Designing an antibody Fv against a bacterial ATP-binding protein

The target is an ATP-binding protein from the Chlorobium/Pelodictyon group, or possibly one domain of it. Its site is mostly helical, with some loop and strand residues, and offers a mixture of charged, polar and hydrophobic side chains.

Target sequence: MGECVITVRGSVDAYEALREEVRLFAAEEGYGRDFCGQLQLSLKELFVNAVRHGNRGMEHLRITFRFQASLEANGPVLRVSVTDCGSGFALADLADPTSPQFLLRSSGRGMYIISSIAEIVGVERHGPGCTLRLRYAPY

Starting antibody: VH: QVQLQETGGGLVQPGASMKLSCKASGFNITNGFIYWVRQRPGQGLEWVAWIIVPGGATDYNDKVKGRATITRDTSSNTAYLQMSSLTSEDTAVYYCARMGIGLEYWGQGTTVTVSS VL: DIVLTQTPLTLPVSPGQRATISCRASQSLNDLLGDDLQWYQQKPGQPPKLLVYWATNLNSGVPARFSGSGSGTDFTLTIHPVEPEDFATYFCQQHEGLIITFGGGTKLEIK

The two are predicted to dock like this:
């Protein structure tokens, strides 16, 4: 069961590289096609959220993705952490996907999609950045 | 393999109700989104509703809001679309689809005909 | 609401030729990571099939003769060379939040 750590800038080219690395990681772990699609959808939303709300759109600031695959009592688990360099307000503010405010406009769409696919385990603040922790049940 | 199968179509009278089923196989519908999309005869595709499966949140096209209800039963791996007060405008092939990067998985569709 | 306008409505072509189908959005579809526009193929009696996602990316298993291009408000699906199995209706689609809308469709017909 593998690990993958990827640090990127908040740019389109960097996102495309991230997407490809995650595709390869998921293939090596043997995840099914439907799950891989869900993972990629959440990855897009995680990246956009980290850039827009975490790093406030500053392309030079970094985002670190950590992927940890394991086999636990109830089956395969994928733990993902996303660390940005921002104040962290955007990630924490969107932790409640059932809130009516979360659904008002497209601005909250990303975290709602993420929460439909993965369990949000926690949010930590550290120095200038914030880490969002997620748990997926791969299939 | 991932499959979706719609059932419950048929001929209905104006003003009646219908309930369509979308049975999934090859994956669990325990997470993500299921969409209902319809296609009127000789016309394009129109979004009807979506449901987020884990939490059960829903939204509807304005044309059906107030008379449509989308639900799911995770134990039978099935989503449902109920509509009331049917009119000839509701005559269509109804598809369910699963959202991934795009709508990658579609059922074969079930035809609803509202007699005029 | 975002409106997608497809042109032409009907496109007659011969096998082996190039087909170019346009989709225009009433507002820019550009987001941070590019354009969230999809293309689907639908054959008679069948459900739609996803061909292109995020404007330019081919879905798995889609032949290389299909390509998506464009940005902002103007998008194109190109088929070259057109094969007999490509005669179908093509739809573009976008997301406005969780709401999806489709273009009106372009029917690719044998010339």
């Amino acid at each position: 069961m593998g690990e993958c750590v990827i640090t990127v800038r908040g740019s389109v080219d960097a996102y495309e590289a991230l997407r490809e690395e995650v595709r390869l990681f998921a293939a090596e772990e043997g995840y099914g096609r439907d799950f891989c699609g869900q993972l990629q959808l959440s990855l897009k939303e995680l990246f956009v959220n980290a850039v827009r709300h975490g790093n406030r759109g500053m392309e030079h600031l970094r985002i670190t993705f950590r992927f940890q695959a394991s086999l636990e009592a109830n089956g395969p688990v994928l733990r993902v952490s996303v660390t940005d360099c921002g104040s962290g307000f955007a990630l924490a503010d969107l932790a409640d996907p059932t809130s009516p405010q979360f659904l008002l406009r497209s601005s909250g769409r990303g975290m709602y999609i993420i929460s439909s696919i993965a369990e949000i385990v926690g949010v930590e603040r550290h120095g200038p950045g914030c880490t969002l922790r997620l748990r997926y049940a791969p299939y | 393999q991932v499959q979706l199968q719609e059932t419950g179509g048929g001929l209905v009278q104006p003003g009646a109700s219908m309930k369509l089923s979308c049975k999934a196989s090859g994956f669990n519908i325990t997470n993500g989104f299921i969409y209902w999309v319809r296609q009127r005869p000789g016309q394009g595709l129109e979004w009807v509703a979506w449901i987020i499966v884990p939490g059960g949140a829903t939204d509807y096209n304005d044309k059906v809001k107030g008379r449509a209800t989308i639900t799911r039963d995770t134990s039978s791996n099935t989503a449902y679309l109920q509509m009331s007060s049917l009119t000839s405008e509701d005559t269509a092939v109804y598809y369910c689809a699963r959202m991934g990067i795009g709508l990658e998985y579609w059922g074969q569709g079930t035809t609803v005909t509202v007699s005029s | 609401d975002i409106v997608l306008t497809q042109t032409p409505l009907t496109l007659p072509v011969s096998p082996g030729q190039r087909a170019t189908i346009s989709c225009r959005a009433s507002q820019s579809l550009n987001d941070l990571l590019g354009d969230d526009l999809q293309w689907y193929q639908q054959k008679p009696g069948q459900p739609p099939k996803l061909l292109v996602y995020w404007a330019t990316n081919l879905n798995s298993g889609v032949p290389a003769r299909f390509s998506g291009s464009g940005s902002g408000t103007d998008f194109t699906l190109t088929i070259h060379p057109v094969e007999p199995e490509d005669f179908a209706t093509y739809f573009c689609q976008q997301h406005e939040g969780l709401i999806i809308t489709f273009g009106g469709g372009t029917k690719l017909e044998i010339k």

All structures and outcomes here are computed rather than measured, with effects on binding predicted from a score given to each modelled interface. Numbering runs sequentially along each chain. Antibody residues are marked VH or VL, and unmarked residues belong to the target.

Q: The first variant makes the changes VL D36A in CDR-L1 and VL S60Q in CDR-L2. How does it compare with the starting design?

A: It is inferior by the score. VL Asp36 forms a salt bridge with the target's Arg109, whereas the small, uncharged alanine finds no lasting contact. VL Gln60 rests against Arg33, which the serine only grazes, but VL Leu32 loses its packing with Arg52. The added contact probably fails to repay these losses, though the two changes cannot be judged separately. The starting design stays.

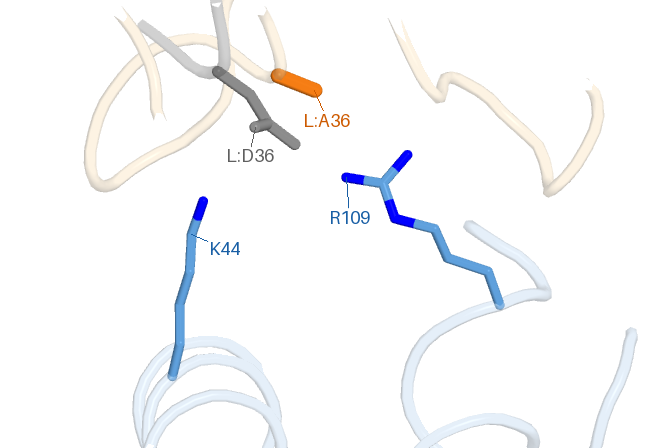
VL D36A is shown with the old side chain in gray, the new one in orange, and the target's Lys44 and Arg109 in blue. Each close-up shows one of several predicted models, with close polar atoms joined by dashes; the text follows the consensus of the predictions, so the two can differ.

Q: What happens when the starting design takes VH N31R in CDR-H1 and VH I101L in CDR-H3?

A: This variant is superior by the score. VH Asn31 only skims the target, but the longer arginine hydrogen-bonds to the backbone of Ser115, Ser116, Ile117 and Ala118 and lies against much of that stretch. A helix ends here, and the free carbonyls at such an end suit a positively charged donor. VH Leu101 touches Gln40 just as the isoleucine does, so the arginine is the likelier contributor, although it is not tested alone. Both changes are carried forward.

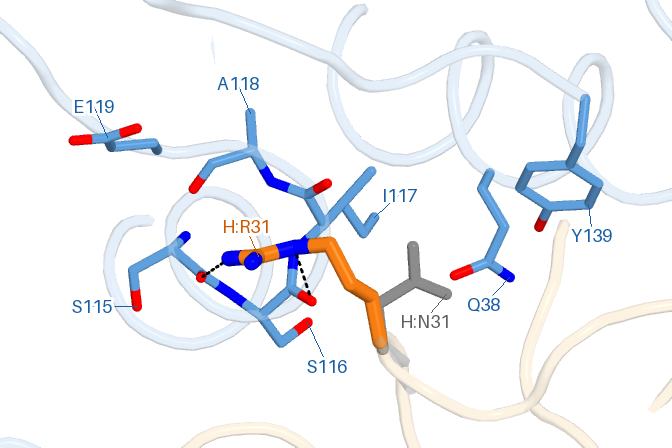
VH N31R appears beside the target's Gln38, Tyr139 and the stretch from Ser115 to Glu119.

Q: How does the best design so far respond to VH F27V in CDR-H1?

A: The result is inferior by the score. The ring of VH Phe27 sits against Tyr139, while valine makes only glancing contact with Tyr139 and Asp34. Valine is also hydrophobic, so what is missing is probably the reach and broad face of the ring. The phenylalanine is kept.

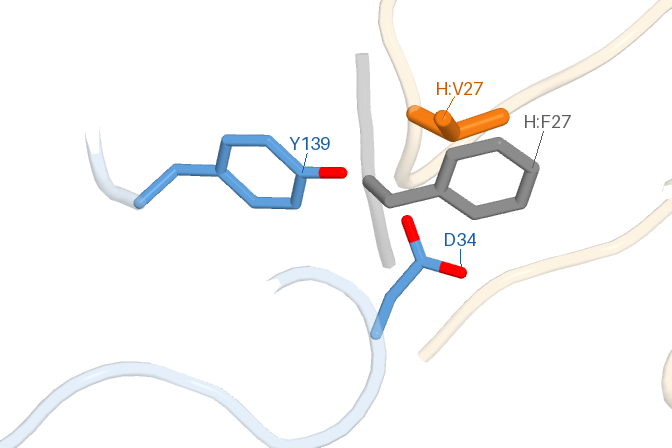
VH F27V is drawn with the target's Asp34 and Tyr139.

Q: What comes of pairing VH R98T in CDR-H3 with the framework change VL Y53Q?

A: By the score, this variant is far inferior. VH Arg98 lies against Asp34, forms a salt bridge with it and hydrogen-bonds to Tyr139, while VL Tyr53 hydrogen-bonds to Arg19. The variant cannot be placed reliably on the target, so its new contacts are unknown. Threonine lacks the length and charge of arginine, which is a plausible cause, but losing the tyrosine may also matter. Neither change is kept.

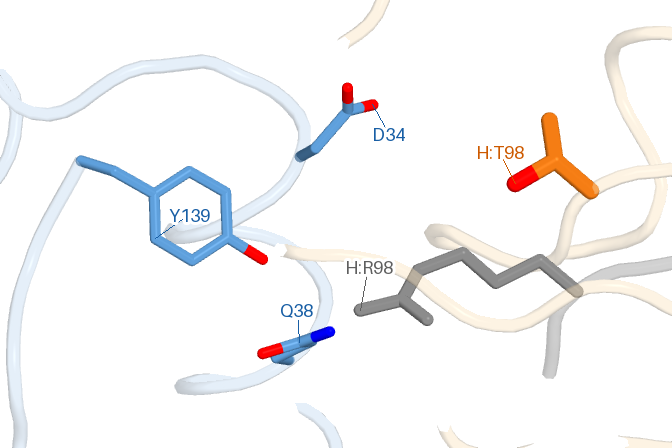
VH R98T is shown with the target's Asp34, Gln38 and Tyr139.

Q: VH G100N gives a side chain to a glycine position in CDR-H3. How does this variant fare?

A: It is superior by the score and becomes the best design so far. The glycine hardly reaches Gln38 and Leu41. Asparagine settles against Gly37 and hydrogen-bonds to both the backbone and the side chain of Gln38. Because Gly37 has no side chain, it probably leaves room for a compact amide to approach the helix. The gain comes even though VH Arg31 gives up its bonds to Ser115 and Ala118 and its packing with Ile117.

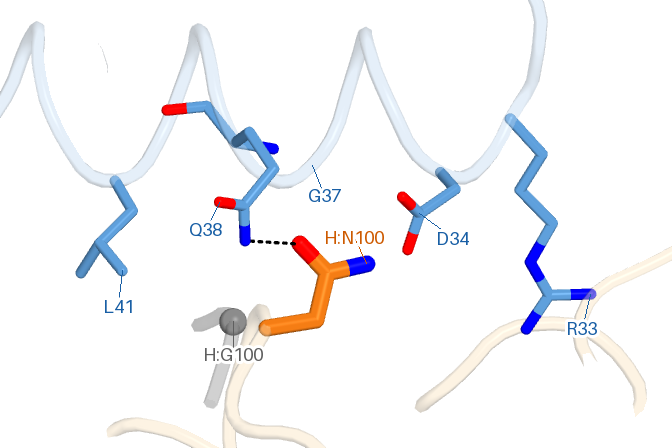
VH G100N is seen among the target's Arg33, Asp34, Gly37, Gln38 and Leu41.

Q: Suppose two charges are added, through VH L101K in CDR-H3 and VL S60E in CDR-L2. What follows?

A: The pair is inferior by the score. VL Glu60 meets Arg33 in a salt bridge that serine cannot make. However, VH Lys101 trades the leucine's contact with Gly37 for a positive charge close to that same arginine. Elsewhere VH Phe33 gains contact with Ser116, and VL Leu32 parts from Arg52. Repulsion and lost packing may outweigh the new salt bridge, and both changes are dropped.

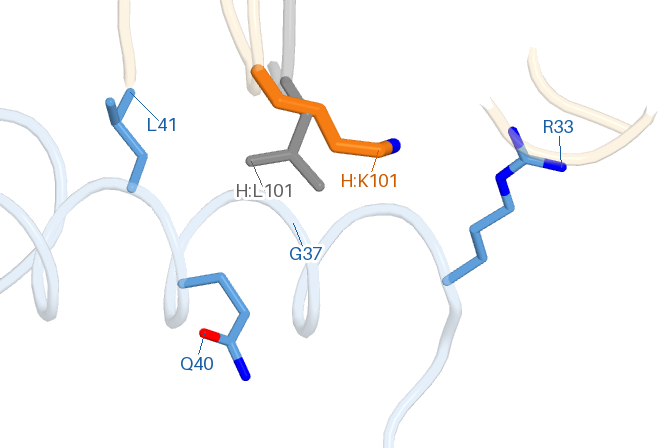
VH L101K is drawn with the target's Arg33, Gly37, Gln40 and Leu41.

Q: What is the effect of the neighbouring CDR-L1 changes VL L33V and VL G34M?

A: Together they are superior by the score. VL Val33 keeps the leucine's contacts with Tyr15, Lys44 and Phe47 but no longer reaches Val48. VL Gly34 has no consistent partner, whereas methionine lies against Tyr15 and Lys44, its flexible nonpolar chain suiting an aromatic ring and the hydrocarbon stem of a lysine. VH Arg31 also regains its bonds to the Ser115 and Ala118 backbone, and VH Phe33 meets Ser116. Any of these effects may contribute, and both changes are carried forward.

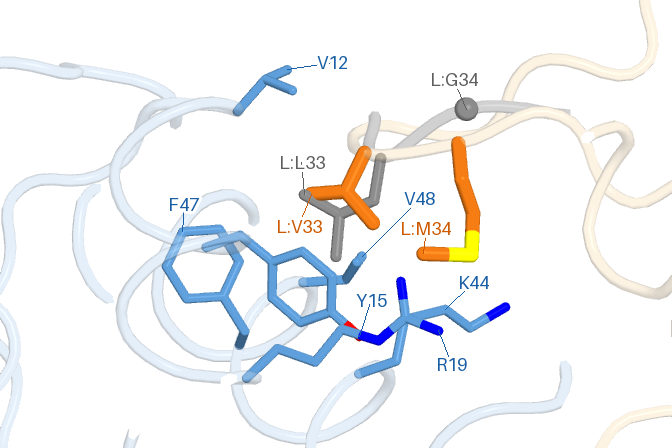
VL L33V and VL G34M appear with target residues including Tyr15, Lys44, Phe47 and Val48.

Q: How does a variant with VH G26I in CDR-H1 and VH R98G in CDR-H3 compare?

A: It is far inferior by the score. Glycine cannot replace the salt bridge from VH Arg98 to Asp34 or its hydrogen bond to Tyr139. VH Ile26 holds no contact, where the original glycine brushes Tyr139. VH Tyr105 picks up packing and a hydrogen bond at Asp34, but VH Val2 leaves that residue and VH Arg31 loses its bond to Ser115. Both variants lacking VH Arg98 thus fall sharply, which points to that residue, although each carries a second change. The best design so far stands.

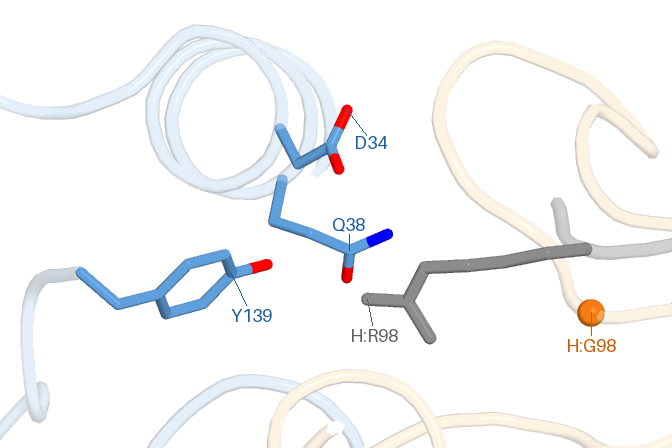
VH R98G is shown beside the target's Asp34, Gln38 and Tyr139.

Q: What if CDR-H3 takes VH L101F and VH E104R?

A: That combination is inferior by the score. VH Phe101 touches Gly37 and Gln40, where leucine touches Gly37 and Leu41. VH Glu104 has a salt bridge with Arg33, and the new arginine instead brings a like charge against it. VH Asn100 also exchanges its bonds to Gln38 for a bond to the Asp34 backbone, and VH Tyr105 loses a bond to Arg33. The charge reversal and these disturbed bonds are the likely costs. Neither change is adopted.

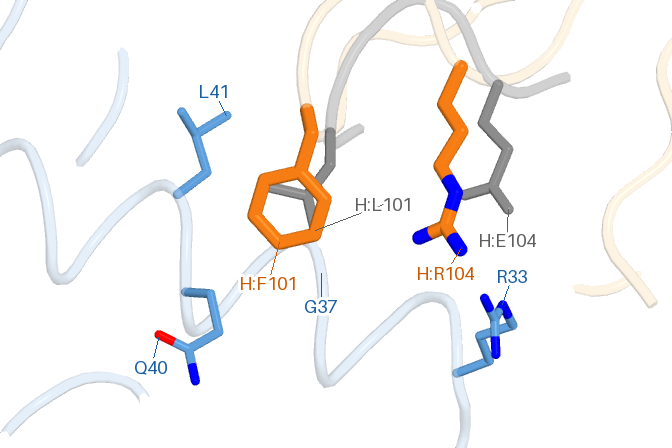
VH L101F and VH E104R are drawn with the target's Arg33, Gly37, Gln40 and Leu41.

Q: How does the single CDR-H3 change VH N100R turn out?

A: By the score it is far inferior. The arginine reaches Asp34 for a salt bridge and bonds to the backbone of Arg33, but it sits near the positive charge of Arg33 and abandons the asparagine's contacts with Gly37 and Gln38. VH Val2 and VH Arg31 lose contacts too. New salt bridges from VL Asp31 to Arg52 and from VL Asp36 to Lys44 do not rescue the variant. A close fit at Gln38 seems to matter more than added charge pairs, and VH Asn100 stays.

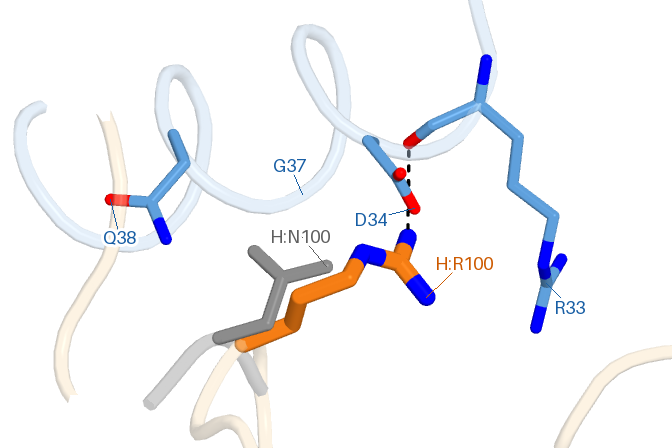
VH N100R is seen with the target's Arg33, Asp34, Gly37 and Gln38.

Q: What do VH T30S in CDR-H1 and VL L32F in CDR-L1 do together?

A: They leave the design about level by the score. Neither VH Thr30 nor its replacement engages the target steadily. VL Leu32 lies against Val48, Val51 and Arg52, while phenylalanine covers Gly10, Phe47 and Val51, apparently an even trade of nonpolar contact. VH Tyr105 gains packing with Asp34 as VH Pro54 loses it with Ser116. The changes are not carried forward.

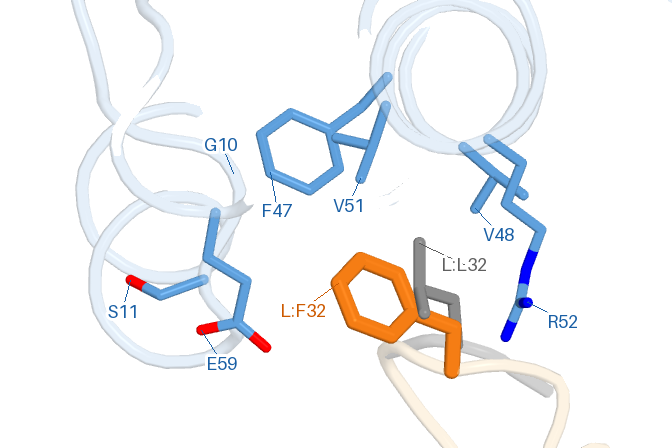
VL L32F appears with target residues including Gly10, Phe47, Val48, Val51 and Arg52.

Q: Where does a variant with VH I52P in CDR-H2 and VH M99R in CDR-H3 stand?

A: It is superior by the score, and both changes are kept. VH Pro52 gives up the isoleucine's contacts with Tyr112 and Ser116, though VH Val53 now meets Ser116. VH Arg99 does what the methionine does, resting against Leu41 and bonding to Gln38 through its backbone. VH Tyr105 swaps a bond to Arg33 for packing with Asp34, and VL Met34 loses Tyr15. These contacts do not explain the improvement.

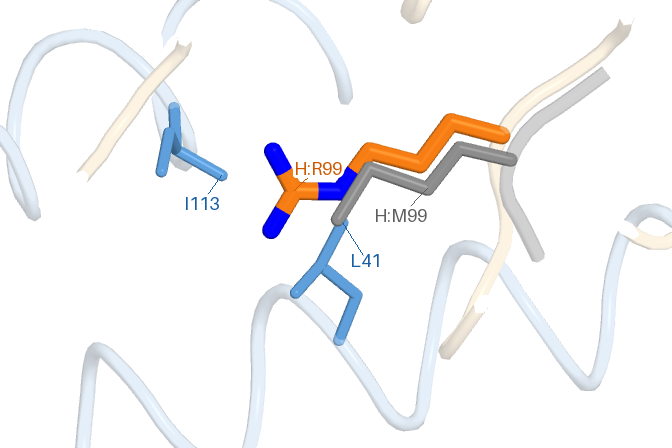
VH M99R is shown with the target's Leu41 and Ile113.

Q: What results from VH V53P in CDR-H2 with VL I99R in CDR-L3?

A: The score is essentially unchanged. VH Pro53 touches Ser116 as the similarly compact valine does. VL Ile99 only grazes Arg105, and its replacement has no stable contact, so little seems to be at stake there. The salt bridge from VH Glu104 to Arg33 disappears without an evident net cost. The best design so far is retained.

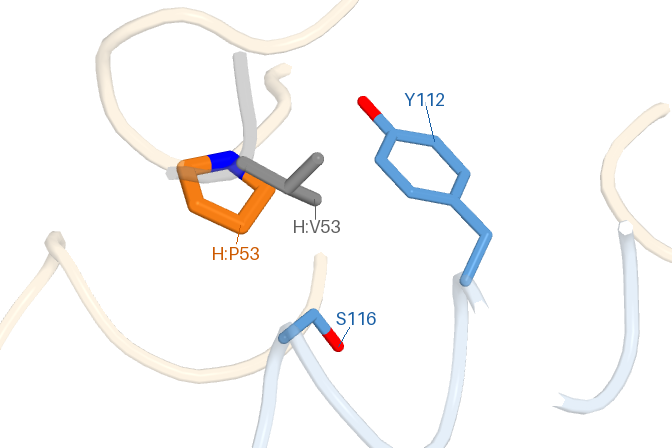
VH V53P is drawn with the target's Tyr112 and Ser116.

Q: How does the design respond to an aromatic residue in CDR-H3, through VH N100Y?

A: This variant is far inferior by the score. In the best design so far, VH Asn100 sits against Gly37 and hydrogen-bonds to Asp34 and Gln38. Tyrosine keeps hold of Gly37 and Asp34 but loses Gln38. The bond from VH Arg98 to Tyr139 and the salt bridge from VH Glu104 to Arg33 also go, while VH Tyr105 shifts from Asp34 to Arg33 and VH Phe27 reaches Asp34. Like arginine, tyrosine is probably too large to fit without disturbing its neighbours. The asparagine stays.

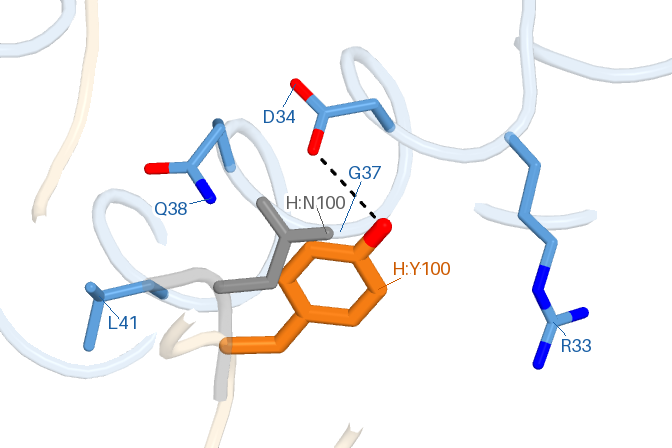
VH N100Y appears among the target's Arg33, Asp34, Gly37, Gln38 and Leu41.

Q: What happens with VH A57R in CDR-H2 and VH E104D in CDR-H3?

A: The outcome is inferior by the score. VH Arg57 gains a backbone hydrogen bond with Tyr112, which the alanine scarcely contacts. VH Asp104 keeps the glutamate's charge but loses the salt bridge to Arg33 and lies near the negative Asp34, perhaps because it is one carbon shorter. Packing is also lost between VH Val2 and Asp34, VH Phe27 and Tyr139, and VH Arg98 and Gln38. Neither change is kept.

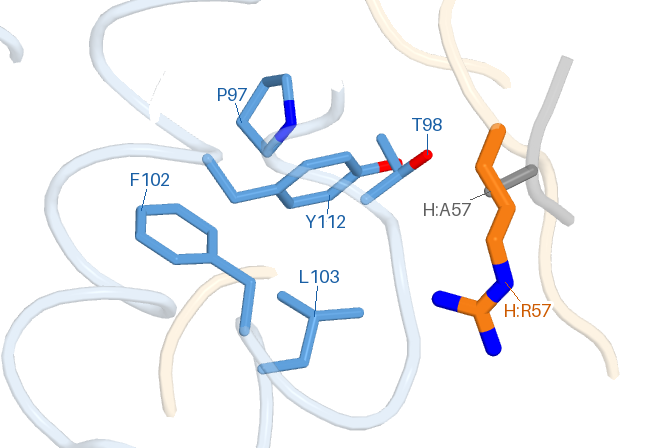
VH A57R is shown with the target's Pro97, Thr98, Phe102, Leu103 and Tyr112.

The best design overall carries N31R, I52P, M99R, G100N and I101L in VH, and L33V and G34M in VL. It is far superior to the starting design by the score, and its interface is predicted with confidence.

Final antibody: VH: QVQLQETGGGLVQPGASMKLSCKASGFNITRGFIYWVRQRPGQGLEWVAWIPVPGGATDYNDKVKGRATITRDTSSNTAYLQMSSLTSEDTAVYYCARRNLGLEYWGQGTTVTVSS VL: DIVLTQTPLTLPVSPGQRATISCRASQSLNDLVMDDLQWYQQKPGQPPKLLVYWATNLNSGVPARFSGSGSGTDFTLTIHPVEPEDFATYFCQQHEGLIITFGGGTKLEIK

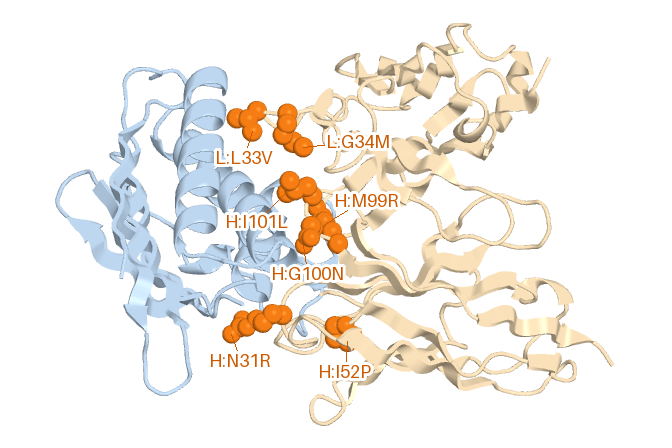
The whole final complex is shown with the target in pale blue, the antibody in pale orange, and the side chains that differ from the start as orange spheres.

Against this target, the predictions favor a CDR-H3 fitted closely to the helix from Arg33 to Leu41. The clearest preference is for a compact amide, VH Asn100, lying over Gly37 and bonding to Gln38. Around it they favor VH Arg98 for Asp34 and Tyr139, nonpolar VH Leu101 against Gln40 and Leu41, and VH Glu104 within reach of Arg33, though this evidence comes from paired changes.

In CDR-H1 the predictions favor the ring of VH Phe27 against Tyr139 and, less certainly, a long donor such as VH Arg31 at the backbone near Ser115. The favored light chain sets nonpolar VL Leu32, VL Val33 and VL Met34 over the patch formed by Tyr15, Lys44, Phe47 and Val48, with acidic VL Asp31 at Lys44 and hydrogen bonds from VL Tyr53 and VL Asn57 to Arg19. The predictions argue against bulky replacements for VH Asn100 and against shrinking VH Phe27. With less certainty about the cause, they also disfavor removing VH Arg98 or VL Asp36, placing positive charge beside Arg33, and placing negative charge beside Asp34.